# Computational notebook: substitutions in an antibody Fv against a DUF4352 domain-containing protein

The target is a DUF4352 domain-containing protein from Myxococcota.

Target sequence: MGFFKDLKNKVTGGAATVHVQVPSARRGQAVAVNVQATAKANGKVNAVYLLVRGTETCEVKDNDHQDAKMKDEKVRGRKISFENRITIAGAQEIKEGQTYNWEGVLELPSNVNPSFNGTMIDHEWELQAGLDMAGNDPDSGWQTFQVS

Starting design, numbered sequentially along each chain: VH: QVQLQQSDAELVKPGASVKISCKASGYTFTFRGMHWAKQKPEQGLEWIGYISPWDGKTKYNEKFKGKATLTADKSSSTAYMQLNSLTSEDSAVYFCKRKGYKHWGQGTTLTVSS VL: DIQMTQSPASLSVSVGETVTITCRASENIDDALAWYQQKQGKSPQLLVYAADKLADGVPSRFSGSGSGTQYSLKINSLQSEDFGSYYCQHSYTDVWTFGGGTRLEIK

The two are predicted to dock like this:
Amino acid sequence: MGFFKDLKNKVTGGAATVHVQVPSARRGQAVAVNVQATAKANGKVNAVYLLVRGTETCEVKDNDHQDAKMKDEKVRGRKISFENRITIAGAQEIKEGQTYNWEGVLELPSNVNPSFNGTMIDHEWELQAGLDMAGNDPDSGWQTFQVS
Amino acid sequence: QVQLQQSDAELVKPGASVKISCKASGYTFTFRGMHWAKQKPEQGLEWIGYISPWDGKTKYNEKFKGKATLTADKSSSTAYMQLNSLTSEDSAVYFCKRKGYKHWGQGTTLTVSS
Amino acid sequence: DIQMTQSPASLSVSVGETVTITCRASENIDDALAWYQQKQGKSPQLLVYAADKLADGVPSRFSGSGSGTQYSLKINSLQSEDFGSYYCQHSYTDVWTFGGGTRLEIK
Repeated sequence: MGFFKDLKNKVTGGAATVHVQVPSARRGQAVAVNVQATAKANGKVNAVYLLVRGTETCEVKDNDHQDAKMKDEKVRGRKISFENRITIAGAQEIKEGQTYNWEGVLELPSNVNPSFNGTMIDHEWELQAGLDMAGNDPDSGWQTFQVS
Repeated sequence: QVQLQQSDAELVKPGASVKISCKASGYTFTFRGMHWAKQKPEQGLEWIGYISPWDGKTKYNEKFKGKATLTADKSSSTAYMQLNSLTSEDSAVYFCKRKGYKHWGQGTTLTVSS
Repeated sequence: DIQMTQSPASLSVSVGETVTITCRASENIDDALAWYQQKQGKSPQLLVYAADKLADGVPSRFSGSGSGTQYSLKINSLQSEDFGSYYCQHSYTDVWTFGGGTRLEIK
């Protein structure tokens, strides 16, 4: 008795499906980001936005071994190195069954770290598009993109 | 996975203040707003207000203006609700809830007793 | 503020029966309505969003309907795990309002 206890997952309370296309970006240069949404219900959209983040992760061995055959432990770290929210369109209504397109501009500062995969440290860039609505924000989910 | 971990139950005297915390994990805290709700024993849910951790902006149910103060600490990924001038009418379970429909904190029971 | 009037306040029914719970909004909320189930001592769990869209993992015996100011939650072939409290909630504006709740009890 507990089908609600077995629900671990996505609540898709969104009034739209949202997709985002982001090309590779170059620090200090503007790049176009295209957002498409198909409305699943009528709604008021307060804004269309992009969320951008850079994430630094590390993995190092913690050699805490006293006996032969002790396994090395891994120590992991994660830190948000950059985050921003960019409004790309203002208030509007959406109607069930209609498809909408918006173009935003992304310009990362020249002084952020690029995408890289090092021996111990990775730096990854992700972007998400969303519709700001009073209840739930329909969104594209996070999409990885390359930054040079 | 998104988790909202609220502070422990509180027993306080009338006239005091209390600060209830809601620590978020499993998502970027600043990118989603946080709502708070009140539920008195065997009664319904009542919306208190909303805070955007991105810029600190708030909206309140008129009933709770002056009673509740919402804040957020980006560095600890924690939202807070302070309740002032407590009376027995403030005895309730308080929930934090991330914007969207699904993710609720476990609730914090507040008992105001002389 | 938009008021939500939920009925009935309580209902005593047997396993296998069909139950309908209603919510009336004081003004048009354009399908911006969610239904939650709450077990004693637990947080609310989403059943329905956008008036008629079933949340992932919720059994198909639950359904939502309605438009404008009047909305309903229907539970077909009630199961023993369905007893508890039910709430509607509008999200048409940033000032959310919940219905008064319906306690569903085993007869």

Every structure here was modelled, and whether each substitution helped or hurt binding was likewise computed, with no measurement to confirm it.

## 1. VL Lys53Asp

VL Lys53, in CDR-L2, lay against target Lys40. The substitution replaced its positive charge with a negative one. It is predicted to be beneficial, so this design became the parent. Asp53 showed no lasting contact of its own in the model, and VH Tyr101 no longer rested on target Gly135. The likely reason is charge: two lysines facing each other repel, whereas an aspartate near Lys40 should be attracted.

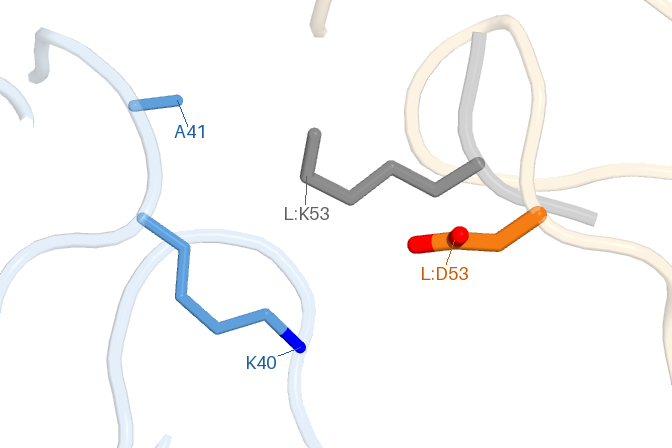
Close-up of VL Lys53Asp near target Lys40 and Ala41, with the old side chain in gray, the new one in orange and the target in blue. The close-ups each come from a single predicted structure, whose polar contacts are dashed; the discussion ignores those that don't recur across predictions.

## 2. VH Tyr101Lys + VL Tyr49Leu

In the parent, VH Tyr101 in CDR-H3 rested on target Asn136, while the framework residue VL Tyr49 only grazed Gly14. The pair is expected to reduce affinity, and the parent was kept. The model gave no reliable placement for the new residues, so their contacts cannot be read. Losing the tyrosine ring at VH 101 may have contributed, but the design does not separate the two substitutions.

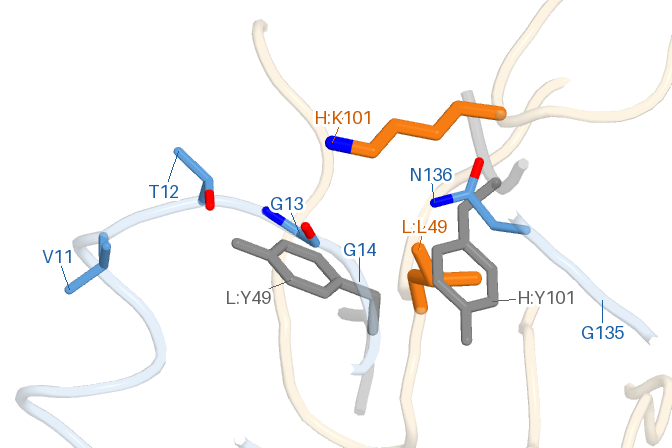
Close-up of VH Tyr101Lys and VL Tyr49Leu, with target residues Val11 to Gly14, Gly135 and Asn136.

## 3. VL Ser91Arg + VL Asp94Asn

Both positions are in CDR-L3. Ser91 shared a backbone-to-backbone hydrogen bond with target Gly135, and Asp94 made slight contact with Asn46 and Ala134. Together the substitutions are predicted to be strongly deleterious; the parent stayed. The complex could not be modelled with confidence. Arginine is much larger than serine and may not have fitted, though the share owed to Asp94Asn is unknown.

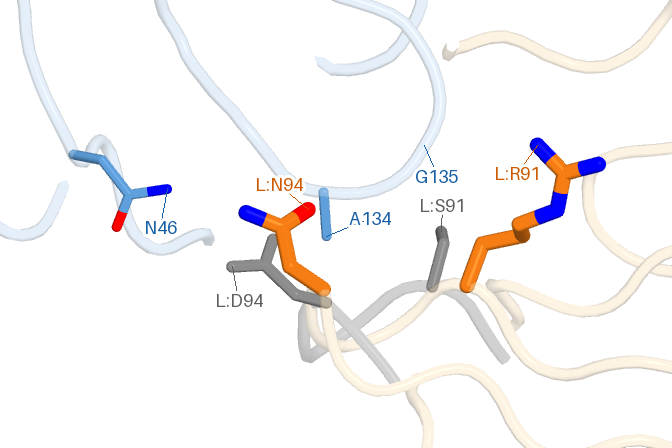
Close-up of VL Ser91Arg and VL Asp94Asn beside target Asn46, Ala134 and Gly135.

## 4. VH Phe31Arg

VH Phe31, in CDR-H1, lay against target Leu51, Glu83 and Trp142. Its replacement by arginine is predicted to weaken binding greatly, and the design was not carried forward. No trustworthy pose emerged. Arginine could in principle have attracted Glu83, so the result suggests that the aromatic ring beside Leu51 and Trp142 mattered more than an added charge.

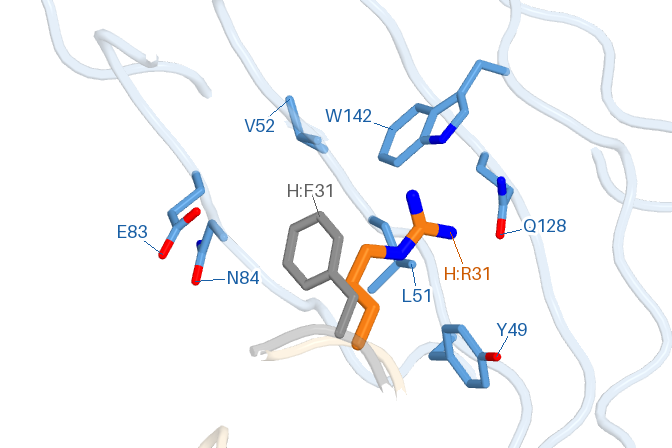
Close-up of VH Phe31Arg, laid onto the earlier design's pose, with target residues including Leu51, Glu83 and Trp142.

## 5. VL Asp56Ala

VL Asp56, at the edge of CDR-L2, had no lasting contact with the target. Removing its charged side chain is predicted to be neutral, and the parent remained in place. Ala56 made no lasting contact either, although VH Tyr101 regained its contact with target Gly135. A residue that does little at the interface probably has little to lose.

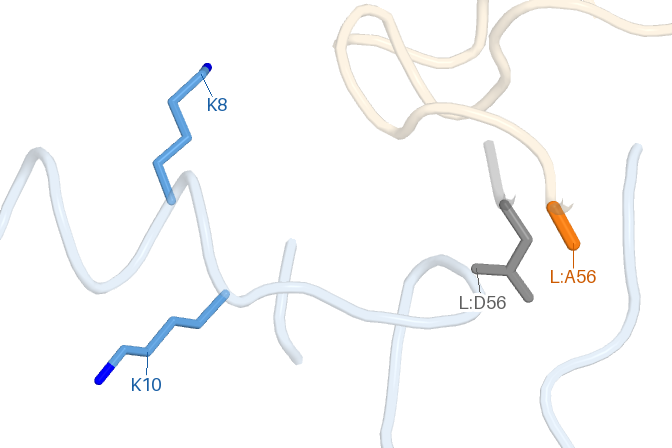
Close-up of VL Asp56Ala, with target Lys8 and Lys10 drawn.

## 6. VH Gly100Leu

VH Gly100, in CDR-H3, has no side chain; it met target Gly135 through a hydrogen bond between backbones. Putting leucine here is expected to hurt affinity badly, so the parent was retained. The variant's interface was not resolved reliably. Leucine adds greasy bulk that cannot form hydrogen bonds, which may suit this polar part of the target poorly.

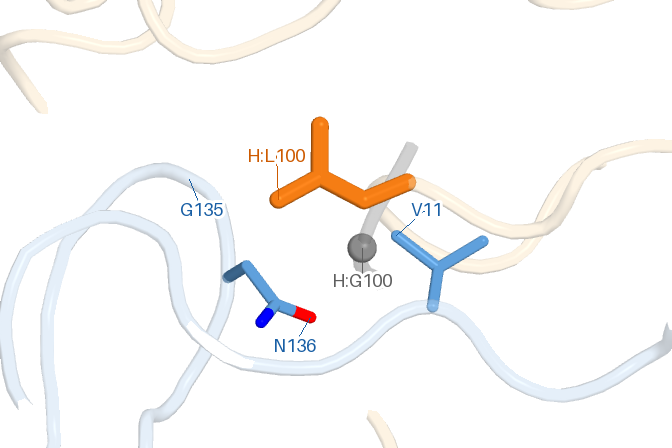
Close-up of VH Gly100Leu, laid onto the earlier design's pose, with target Val11, Gly135 and Asn136.

## 7. VH Tyr101Thr + VL Thr93Phe

VH Tyr101 again started in contact with target Asn136, and VL Thr93 in CDR-L3 lightly touched Ala134. This design is predicted to bind far more weakly, and the parent was unchanged. With no dependable model of the variant, its contacts say nothing about the cause. Threonine lacks tyrosine's ring and phenylalanine is bulkier than threonine; either change could be responsible.

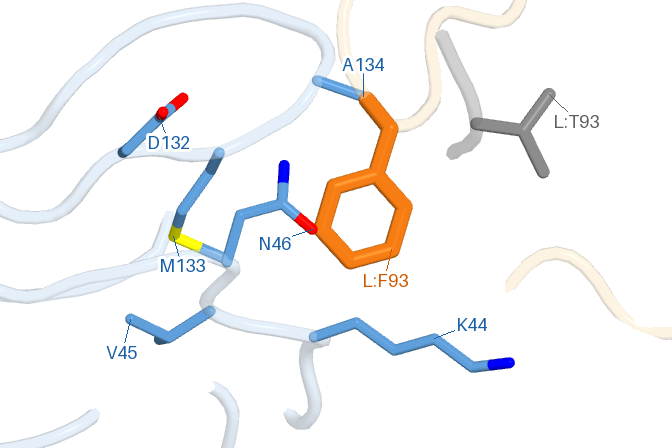
Close-up of VL Thr93Phe, laid onto the earlier design's pose, with target residues Lys44 to Asn46 and Asp132 to Ala134.

## 8. VH Phe31Leu

The same phenylalanine, against target Leu51, Glu83 and Trp142, was next replaced by leucine, which is hydrophobic but not aromatic. A large loss of affinity is predicted, and the parent was kept. The new side chain could not be placed confidently. Since leucine keeps the greasy character, the inference is that this site needs an aromatic ring and not merely a hydrophobic residue.

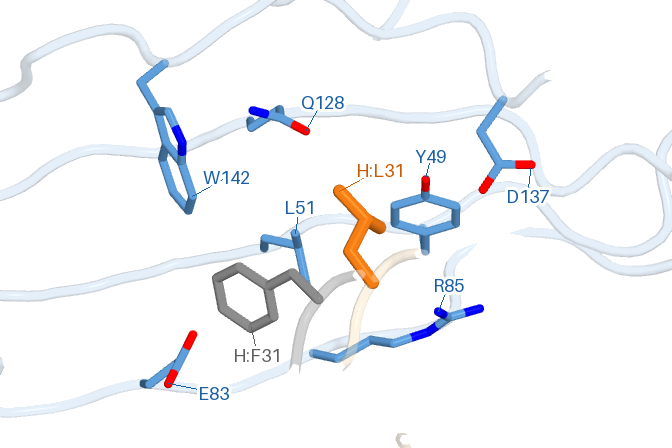
Close-up of VH Phe31Leu, with target residues including Leu51, Glu83 and Trp142.

## 9. VL Trp96Arg

The side chain of VL Trp96, in CDR-L3, formed a hydrogen bond to the backbone of target Ala134. Arginine can also form hydrogen bonds, but it is charged and not aromatic. The substitution is predicted to be severely deleterious, leaving the parent as it was. The modelled pose was too uncertain to show what replaced the lost contact. Tryptophan's broad ring was probably important here.

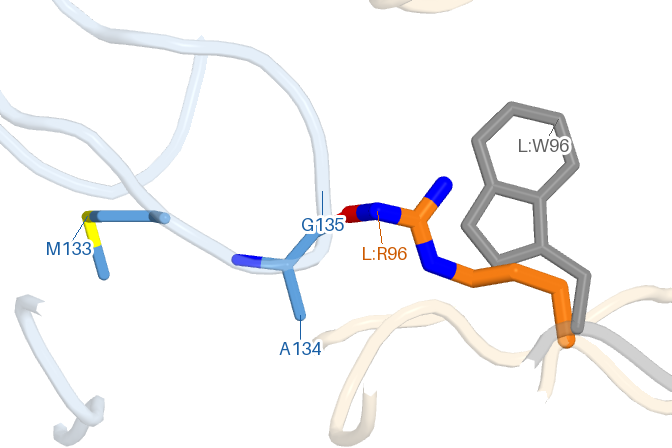
Close-up of VL Trp96Arg, with target Met133, Ala134 and Gly135.

## 10. VH Tyr101Ile + VL Asp94Asn

VH Tyr101 lay against target Asn136, and VL Asp94 made marginal contact with Asn46 and Ala134. The combination is expected to reduce affinity sharply; it was set aside. Neither new residue could be positioned with confidence. Isoleucine has neither the ring nor the hydroxyl of tyrosine, a plausible cause, but Asp94Asn was present too and its effect remains unseparated.

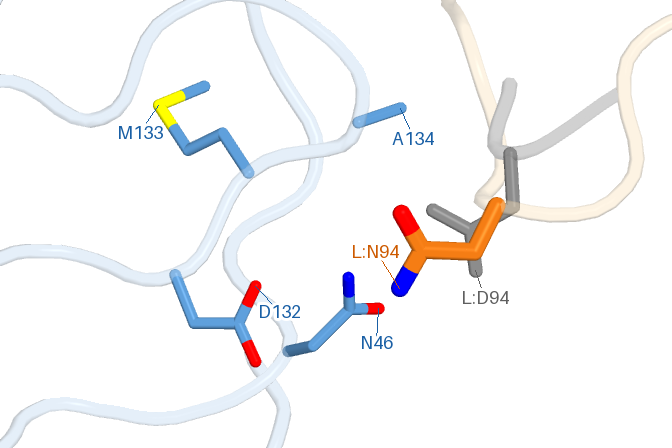
Close-up of VL Asp94Asn, with target Asn46, Asp132, Met133 and Ala134.

## 11. VH Arg32Ala

VH Arg32, in CDR-H1, formed a hydrogen bond to target Gln128 and a salt bridge with Asp139. Alanine can do neither with its side chain. The design is predicted to bind more weakly, and the parent stood. Ala32 had no lasting contact with the target. Losing the charge pairing with Asp139 is the simplest explanation.

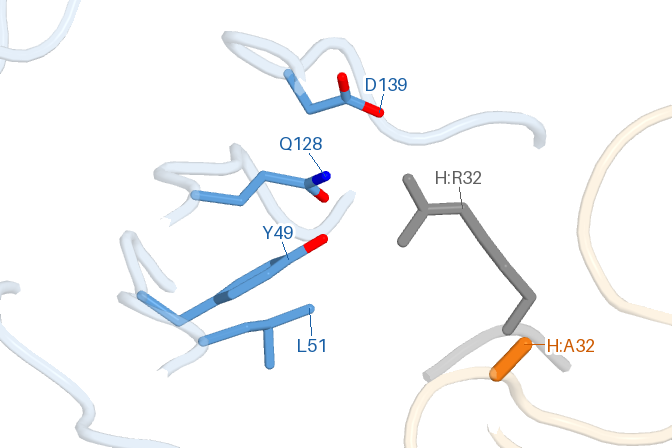
Close-up of VH Arg32Ala, with target Tyr49, Leu51, Gln128 and Asp139.

## 12. VL Ala50Leu

VL Ala50, in CDR-L2, only skimmed target Gly14. Leucine extends the hydrophobic side chain at this position. The substitution is expected to enhance affinity, and the design became the new parent. Leu50 settled against Gly14, and VH Tyr101 touched Gly135 again, but the pose shifted and VL Ser91 lost its backbone hydrogen bond to Gly135. The larger side chain probably covers more of the target.

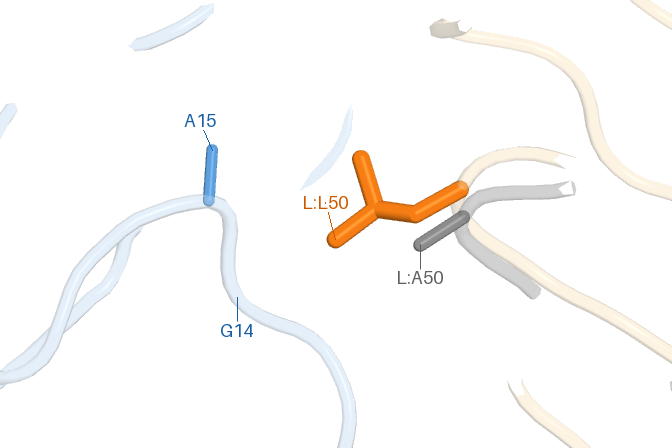
Close-up of VL Ala50Leu beside target Gly14 and Ala15.

## 13. VH Gly100Gln

VH Gly100 still shared its backbone-to-backbone hydrogen bond with target Gly135. Glutamine brings a long, polar, uncharged side chain. This change is predicted to be beneficial, and it was carried forward as the parent. Gln100 lay against Asn136 and Asp137, with hydrogen bonds to the backbone of Asp137 and to Asp139. VL Leu50 lost its contact with Gly14, and VL Tyr92 its contact with Lys44. The new polar contacts probably outweighed those losses.

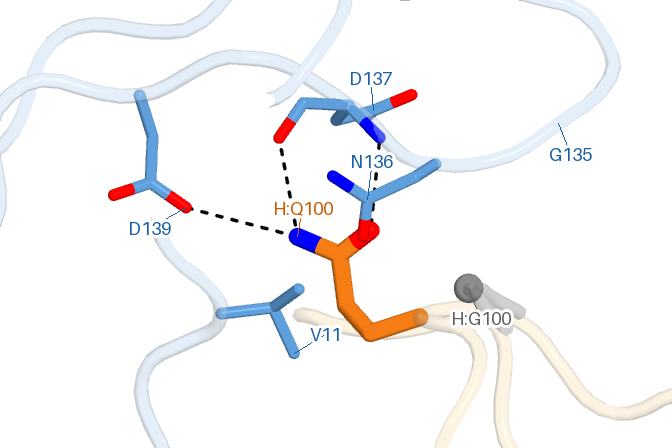
Close-up of VH Gly100Gln, with target residues including Asn136, Asp137 and Asp139.

## 14. VH Arg32Lys

In this parent, VH Arg32 had hydrogen bonds to target Tyr49 and Gln128 and salt bridges with Asp137 and Asp139. Lysine preserves the positive charge. Even so, the design is predicted to bind much more weakly, and the parent was kept. Lys32 retained only the hydrogen bond to Gln128; VH Lys99 gained contact with Gly135, while VH Phe31 lost Asn84. Charge alone, it seems, does not replace arginine's larger polar group.

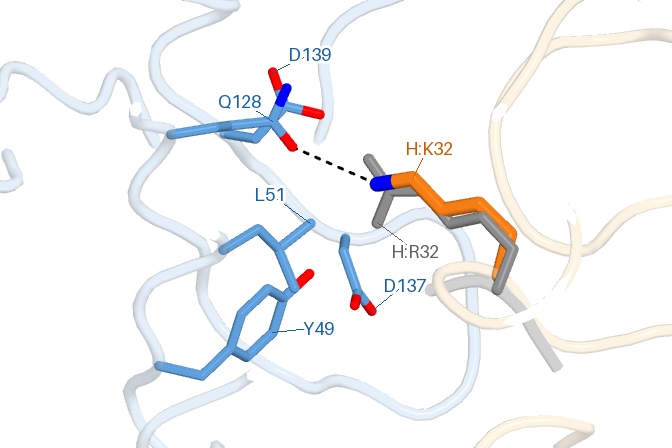
Close-up of VH Arg32Lys, with target residues including Tyr49, Gln128, Asp137 and Asp139.

## 15. VH Lys99Gln

VH Lys99, in CDR-H3, formed salt bridges with target Asp132 and Asp137 and a hydrogen bond to the backbone of Met133. Glutamine is polar but uncharged. The substitution is expected to hurt affinity greatly, so the parent did not change. No firm pose was obtained for Gln99. The likely cause is the loss of the positive charge between two aspartates.

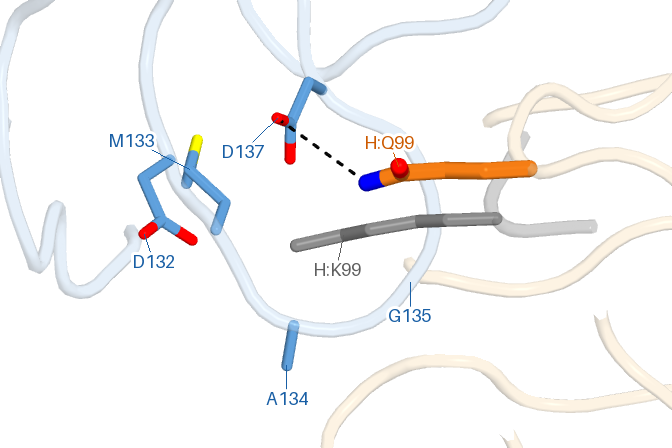
Close-up of VH Lys99Gln, with target residues Asp132 to Gly135 and Asp137.

## 16. VL Asp30Ser + VL Tyr49Leu

VL Asp30, in CDR-L1, lay against target Asn42, and VL Tyr49 against Thr12 and Gly13. The pair is predicted to bind more tightly, and this design replaced the parent. Ser30 kept the contact with Asn42; Leu49 kept Gly13 but not Thr12. These contacts do not explain the gain, and neither substitution was tested alone.

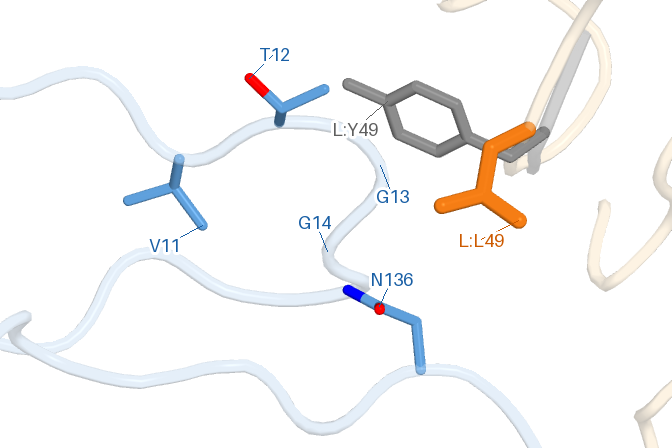
Close-up of VL Tyr49Leu, with target residues Val11 to Gly14 and Asn136.

## Final design

The design from trial 16 is the overall best, and is predicted to bind far more tightly than the start. It carries VH Gly100Gln and VL Asp30Ser, Tyr49Leu, Ala50Leu and Lys53Asp.

Final sequence: VH: QVQLQQSDAELVKPGASVKISCKASGYTFTFRGMHWAKQKPEQGLEWIGYISPWDGKTKYNEKFKGKATLTADKSSSTAYMQLNSLTSEDSAVYFCKRKQYKHWGQGTTLTVSS VL: DIQMTQSPASLSVSVGETVTITCRASENISDALAWYQQKQGKSPQLLVLLADDLADGVPSRFSGSGSGTQYSLKINSLQSEDFGSYYCQHSYTDVWTFGGGTRLEIK

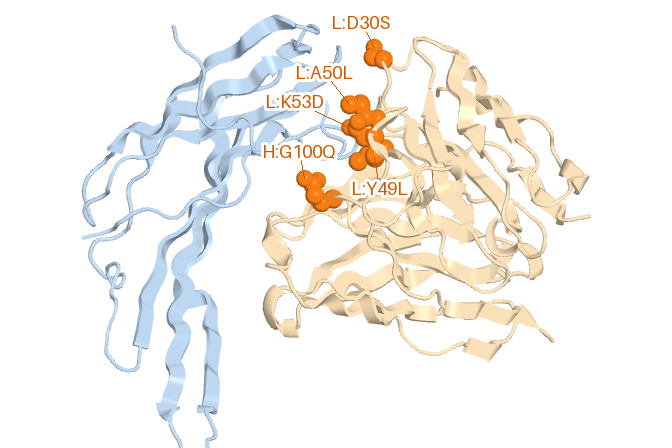
The whole final complex, with the target in pale blue, the binder in pale orange and the side chains that differ from the start as orange spheres.

## What this target wants from a binder

The predictions favor a VH that answers the target's acidic patch. Position 99 calls for a positive charge near Asp132 and Asp137, and position 32 for arginine specifically, since both alanine and lysine were predicted to be worse. Position 31 favors phenylalanine beside Leu51 and Trp142; neither leucine nor arginine sufficed. Position 100 favors polar glutamine over leucine, though these were tried in different parents. Tyrosine at 101 looks worth keeping, but each replacement came with a VL substitution.

On VL, tryptophan is favored at 96, where arginine was predicted to fail. Leucine at 50 suits the surface around Gly13, Ala15 and Lys40. Aspartate at 53 avoids placing a lysine against Lys40, and in the final model it forms a salt bridge with that residue. Position 56 appears tolerant of alanine. Serine at 30 and leucine at 49 were favored only as a pair, and the pairs involving 91, 93 and 94 leave those positions unresolved.

What the predictions advise against is removing the ring at VH 31 or VL 96, giving up the charge at VH 99, or placing a greasy side chain at VH 100.